A nanobody against a BPSL0067 family protein

The starting design is a 118-residue nanobody that sits against strands and loops of its target, a BPSL0067 family protein from the Telluria group, using all three CDRs and part of its framework. Every structure and binding outcome here is computed, not measured.

Target sequence: MPFVYKDVDKLINQPLAGSGTCVDIIKTYVPGLQGKPTTVWRAGENVMEAGSRIRKGTAIATFEHGRYPRRDHDNHAAIVVRVMGSGIWVADQWAGDAKRQYIGLRLIRVPAPHNQRNADGSFKRPSDNALAFYVIEK

Starting nanobody: QVQLVESGGGLVQAGGSLRLSCAASGFTSGIEAMAWFRRAPGKEREFVAAIGWSDGYTFYTDSVKGRFTISRDHAKNTVSLQMNSLRPEDTAVYYCATQERYQPFGYWGQGTRVTVSA

Computed backbone of the complex, before any changes:
Amino acid sequence: MPFVYKDVDKLINQPLAGSGTCVDIIKTYVPGLQGKPTTVWRAGENVMEAGSRIRKGTAIATFEHGRYPRRDHDNHAAIVVRVMGSGIWVADQWAGDAKRQYIGLRLIRVPAPHNQRNADGSFKRPSDNALAFYVIEK
Amino acid sequence: QVQLVESGGGLVQAGGSLRLSCAASGFTSGIEAMAWFRRAPGKEREFVAAIGWSDGYTFYTDSVKGRFTISRDHAKNTVSLQMNSLRPEDTAVYYCATQERYQPFGYWGQGTRVTVSA
């Protein structure tokens, strides 16, 4: 079952949530996920495969082996503003980036074909690759 | 060095129209999107509209849908905002912004003032 924050437009250009990490936007705002660790997250539908069925405000993240990775790179979480054929418009944030002191609007693109996947089938640069995002479920 | 120069602001009566323009220069990497934000007196900047640079897809905040149209001109590296059916609550300084690849919107113009009188 997807988790949805309907007022996502109102987050754009607001101060960073929590400590400013990408997951803190989810843990702060998204009903049903507030205050919960990322270890409860499970991969739902692939966002680009589901396309227009993904509601505005849906919480999404990159997953590996059905789990949100426990490392501090090559993973990401965000809230959907709009899914398009070219990628996903999201509200998201990053800690420690002096240029990104606010929740931002960002287009996460579908990469050109040769930049989509590694030889082993895993996604290249998953935090910047629209194909790597899944709906967050429990 | 990235520069964004807005123009087209002014005073207009409610129900009227204005067209804002923003010329971008100094980019060495690709522009992913351009957008308009606005800041009303005493408020935070808020998102108004954005356009994907290569694909032309548009996105609008709910309060301006159907009244505002964002467009782009690749040859001139400009983005425009056609604002119709203006209301007093549209009064704000309007800022042009750009998004570089992999980053949120991070480059901003100085703003152009729009005042909508009753």

Numbering runs sequentially along each chain, with no antibody scheme, and residues are the binder's unless assigned to the target. In CDR1, E32 forms a salt bridge with target R109, and A33 rests on target W89. In CDR2, D55 hydrogen-bonds to target S86, Y57 lies against target M84, and F59 meets target D9 and V81. CDR3 reaches target R106 through Q99, while framework F37 and F47 cover target I12. Each trial swaps residues in the best design so far, the parent.

Trial 1. Once Q103E is introduced, the predicted interaction is essentially unaltered. The CDR3 glutamine grazes target R100 and R106, and the glutamate only grazes target K99 and R100. An acid should suit these basic neighbours, but no salt bridge forms. The parent stays.

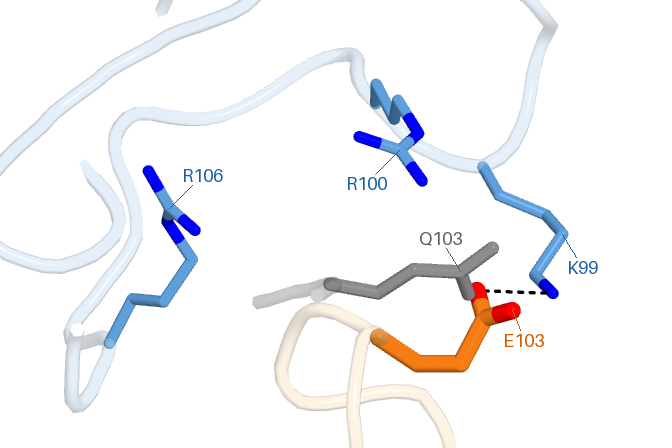
Q103E beside target K99, R100 and R106, with the old side chain gray, the new one orange and target residues blue. Each close-up shows one of several predicted models, with close polar atoms joined by dashes; some don't hold up in repeat predictions, and the text doesn't count them.

Trial 2. With Q103E+G106S, the nanobody is predicted to be neither a tighter nor a weaker binder. E103 now pairs with target R100, while position 106 has no lasting contact before or after. An exposed salt bridge may barely repay the cost of shedding water. Neither swap is kept.

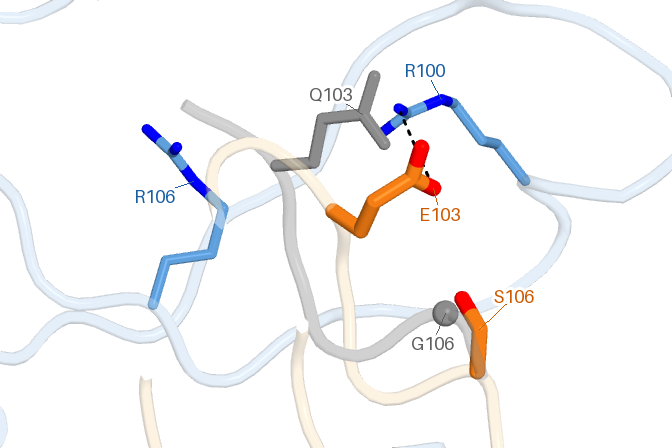
Q103E+G106S, with target R100 and R106.

Trial 3. The bottom line on T58A+Q103E is improved predicted binding. The pose shifts, E103 forms a salt bridge with target K99, and Y57 gains a hydrogen bond to target R82. Position 58 has no stable contact as either residue. Since Q103E alone changes little, T58A seems to matter, perhaps by letting CDR2 settle differently, though it may need the glutamate too. Both carry forward.

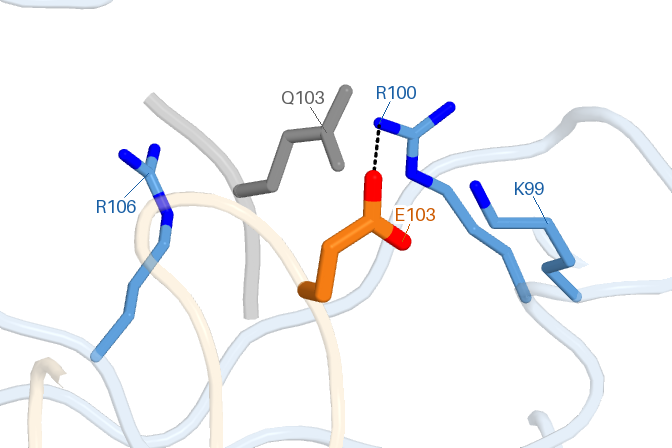
Q103E, with target K99, R100 and R106.

Trial 4. For E103W+F105Y, the computed consequence is that binding worsens. Tryptophan lies against target K99 but gives up the salt bridge. Tyrosine keeps the phenylalanine's contact with target I12 and adds target G104. The lost charge pair is a plausible cause, although the swaps are not separated, and both are dropped.

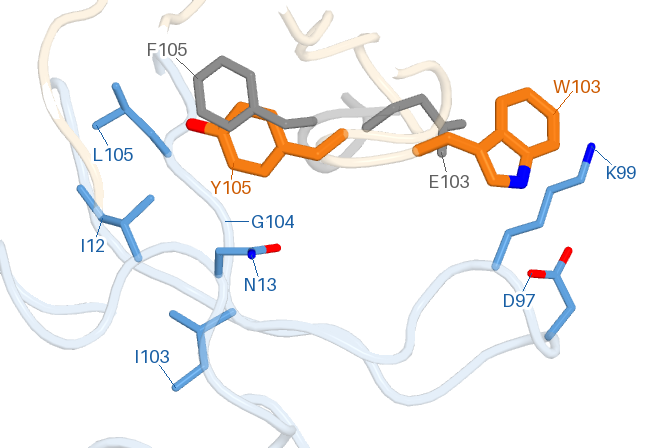
E103W+F105Y, with target residues including I12, K99 and G104.

Trial 5. The G52E+R101E variant is predicted to bind far worse. In the parent, G52 skims target W89, and R101 lies against target R109 despite their shared charge. The variant cannot be placed reliably, so there are no new contacts to read. Forcing a charge against the target's tryptophan could be costly, but that is conjecture. The parent stands.

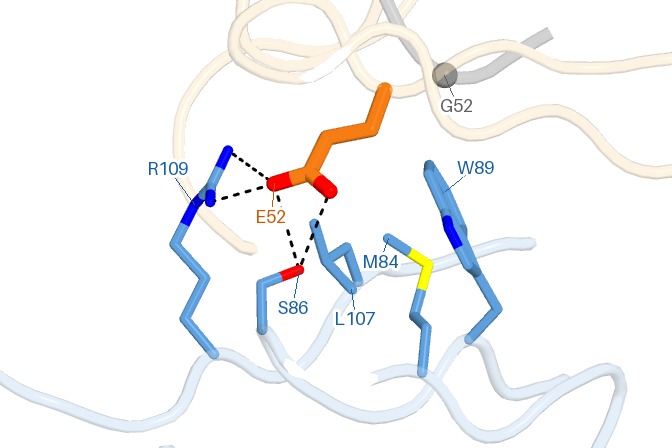
G52E, with target residues including W89, L107 and R109.

Trial 6. Owing to F105L, the modelled complex weakens. F105 rests on target I12, whereas leucine only brushes target N13. In this pose the smaller side chain apparently cannot reach its hydrophobic partner, and the swap is set aside.

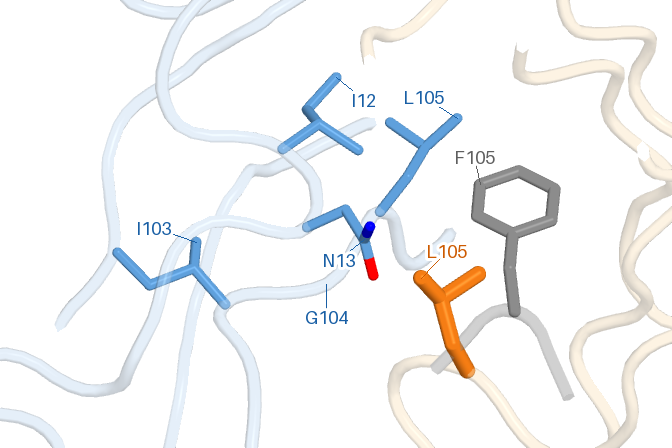
F105L, with target residues including I12 and N13.

Trial 7. Once E32F+R101E is introduced, the predicted interaction weakens. E101 replaces a repulsion with a salt bridge to target R109. Position 32, however, loses its own bridge to that arginine and its contact with target W89, lying instead against target L107 and R109. The acid may be better placed in CDR1 than in CDR3. The parent is unchanged.

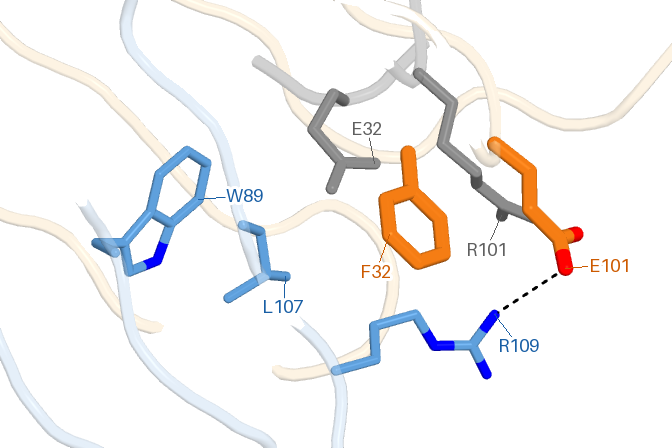
E32F+R101E, with target W89, L107 and R109.

Trial 8. With G52N+Y57G, the nanobody becomes a tighter binder in the prediction. N52 reaches target L107, where glycine only skimmed target W89. Removing the tyrosine sacrifices the hydrogen bond to target R82 and most contact with target M84. The binder shifts: A33 gains target L107, A50 meets target W89, and F47 moves from target D9 and I12 to target L105. Together the swaps seem to seat it better on the hydrophobic strands, and both enter the parent.

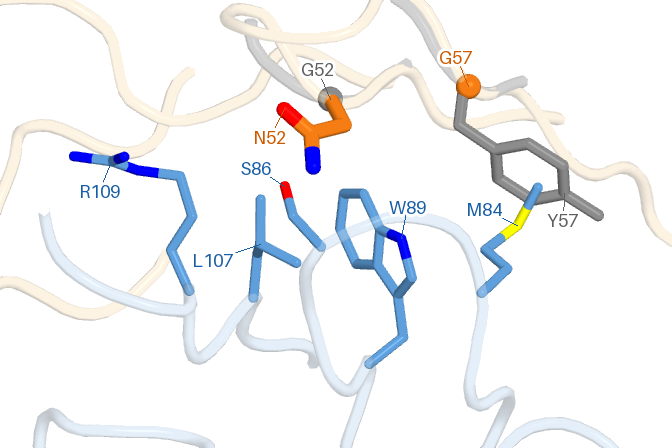
G52N+Y57G, with the old binder laid onto the new pose near target M84, W89 and L107.

Trial 9. The verdict on E32R+Q99M is much poorer predicted binding. R32 faces target R109 with a like charge where there was a salt bridge. Methionine touches target W89 and R106 but lacks the glutamine's hydrogen bond to the backbone of target L107. The pose moves, and either lost polar anchor could be responsible. Both swaps are discarded.

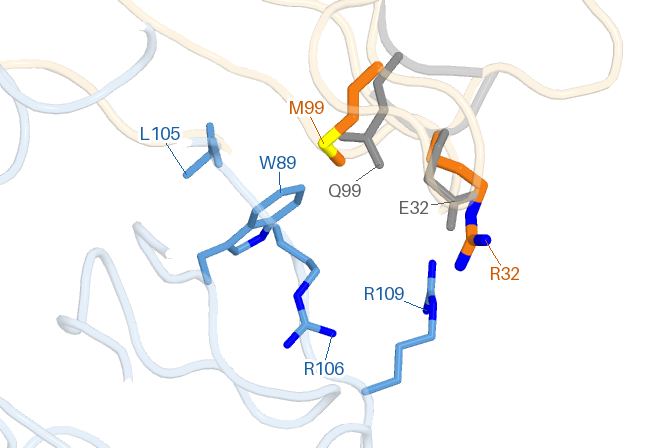
E32R+Q99M, with the old binder laid onto the new pose near target W89, R106 and R109.

Trial 10. For S54D, the computed result is that binding holds. Serine hardly reaches target R109, while aspartate forms a salt bridge with it. E32 already pairs with that arginine, so a second acid may add little. S54 stays.

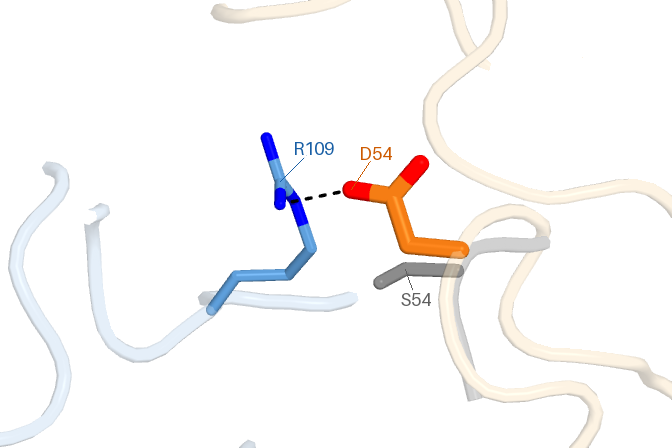
S54D, with target R109.

Trial 11. The A50T+R101G variant is expected to bind far worse. Glycine removes the like charge near target R109, and threonine touches target W89 as alanine did. Elsewhere, A33 loses target L107 and D55 loses its bond to the backbone of target S86. The branched threonine might crowd the interface, or glycine might loosen CDR3; the contacts do not decide. Neither is kept.

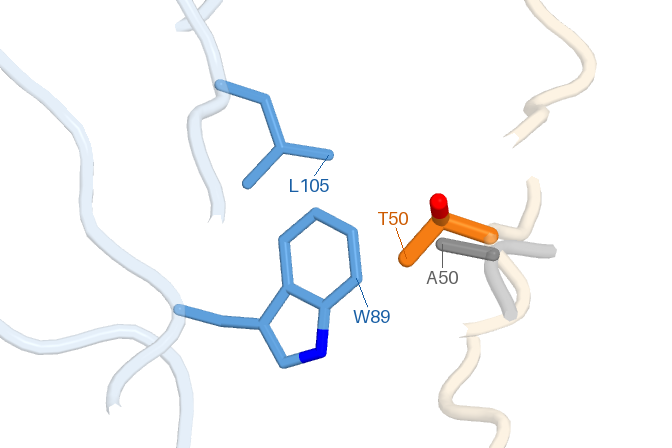
A50T, with target W89 and L105.

Trial 12. Owing to A58V+E103Q, the modelled complex weakens sharply. The parent's E103, though near target D97, forms a salt bridge with target R100; glutamine merely grazes target R106. Position 58 trades a light touch on target M84 for a backbone hydrogen bond to target R82, and D55 again loses the backbone of target S86. Lost charge and added bulk could both contribute. The parent remains.

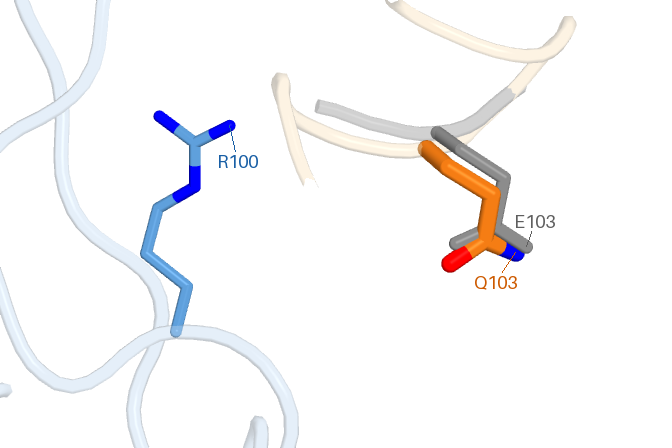
E103Q, with target R100.

Trial 13. Once F59Y+Q99Y is introduced, the predicted interaction weakens greatly. F59 sits among target V81, M84 and W89; tyrosine leaves the latter two and hydrogen-bonds to target D9 and K56. Y99 lies on target L105 and R106 without the bond to the backbone of target L107. The pose shifts, and the new polar contacts apparently fail to repay what is lost. The pair is rejected.

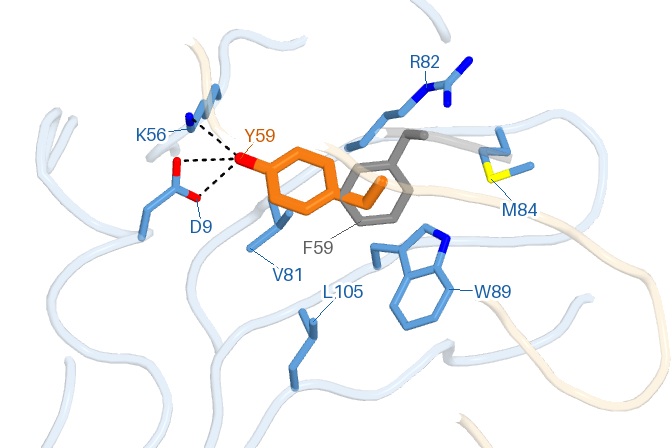
F59Y, with target residues including D9, K56, V81, M84 and W89.

Trial 14. With F105L on the present parent, the nanobody becomes a tighter predicted binder. F105 now lies on target W89 and L105, rather than on target I12 as in trial 6. Leucine keeps the contact with target L105, while E103 gains a salt bridge to target K99 and P104 settles against that lysine. In this pose, a smaller side chain probably lets CDR3 fit closer to the basic loop. The swap carries forward.

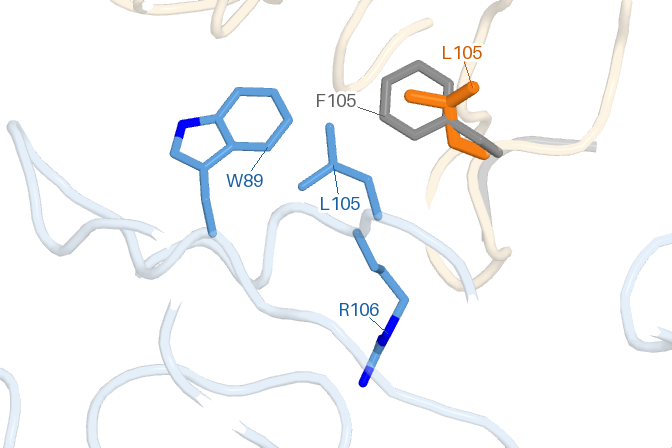
F105L, with target W89, L105 and R106.

Trial 15. The bottom line on D55S is much poorer predicted binding. Serine keeps a hydrogen bond to target S86 but not the aspartate's bond to its backbone, and F59 slips off target M84. The carboxylate appears to pin CDR2 in place, and D55 is retained.

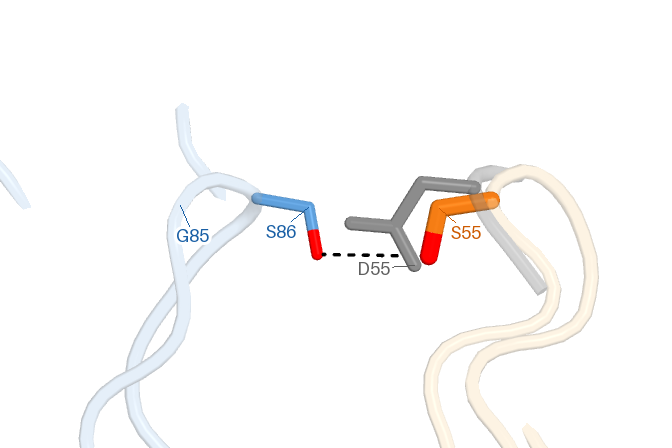
D55S, with target G85 and S86.

Trial 16. For A58S, computed binding holds about level. Both side chains only brush target M84, suggesting that either small residue fits. The parent keeps alanine.

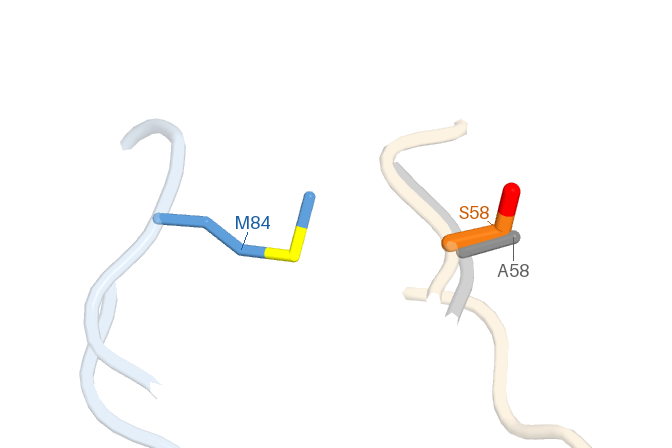
A58S, with target M84.

The best design overall comes from trial 14 and carries G52N+Y57G+T58A+Q103E+F105L. It is predicted to bind far better than the start, with a confidently modelled interface.

Final nanobody: QVQLVESGGGLVQAGGSLRLSCAASGFTSGIEAMAWFRRAPGKEREFVAAINWSDGGAFYTDSVKGRFTISRDHAKNTVSLQMNSLRPEDTAVYYCATQERYEPLGYWGQGTRVTVSA

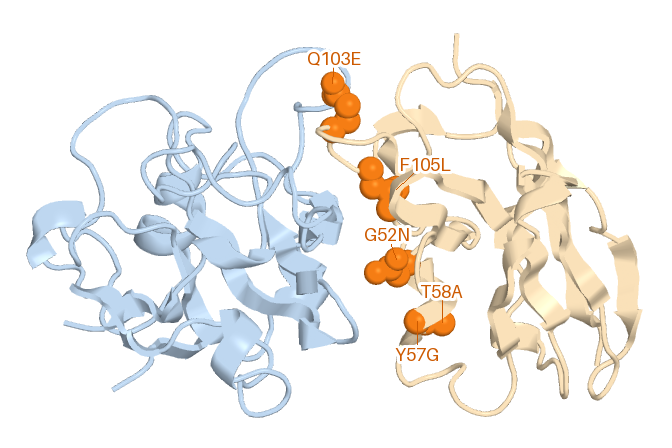
The final complex, with the target pale blue, the binder pale orange and side chains that differ from the start as orange spheres.

The predictions favor a binder that fits closely over the target's hydrophobic V81, M84, W89, L105 and L107. That means alanines at 33 and 50, phenylalanines at 47 and 59, N52 together with G57, a small residue at 58 and, once this pose is established, leucine at 105. Around that core they favor polar anchors: E32 for target R109, D55 for target S86, Q99 for the backbone of target L107, and E103 for target K99 and R100.

They disfavor shortening D55 to serine and, on the evidence of paired swaps only, removing the acids at 32 or 103, placing an acid at 52, or enlarging 50, 59 or 99. An added salt bridge is no assurance of gain. The clearest warning sign in this pose is CDR2 letting go of the backbone of target S86 while picking up target R82, which consistently accompanies much weaker predicted binding.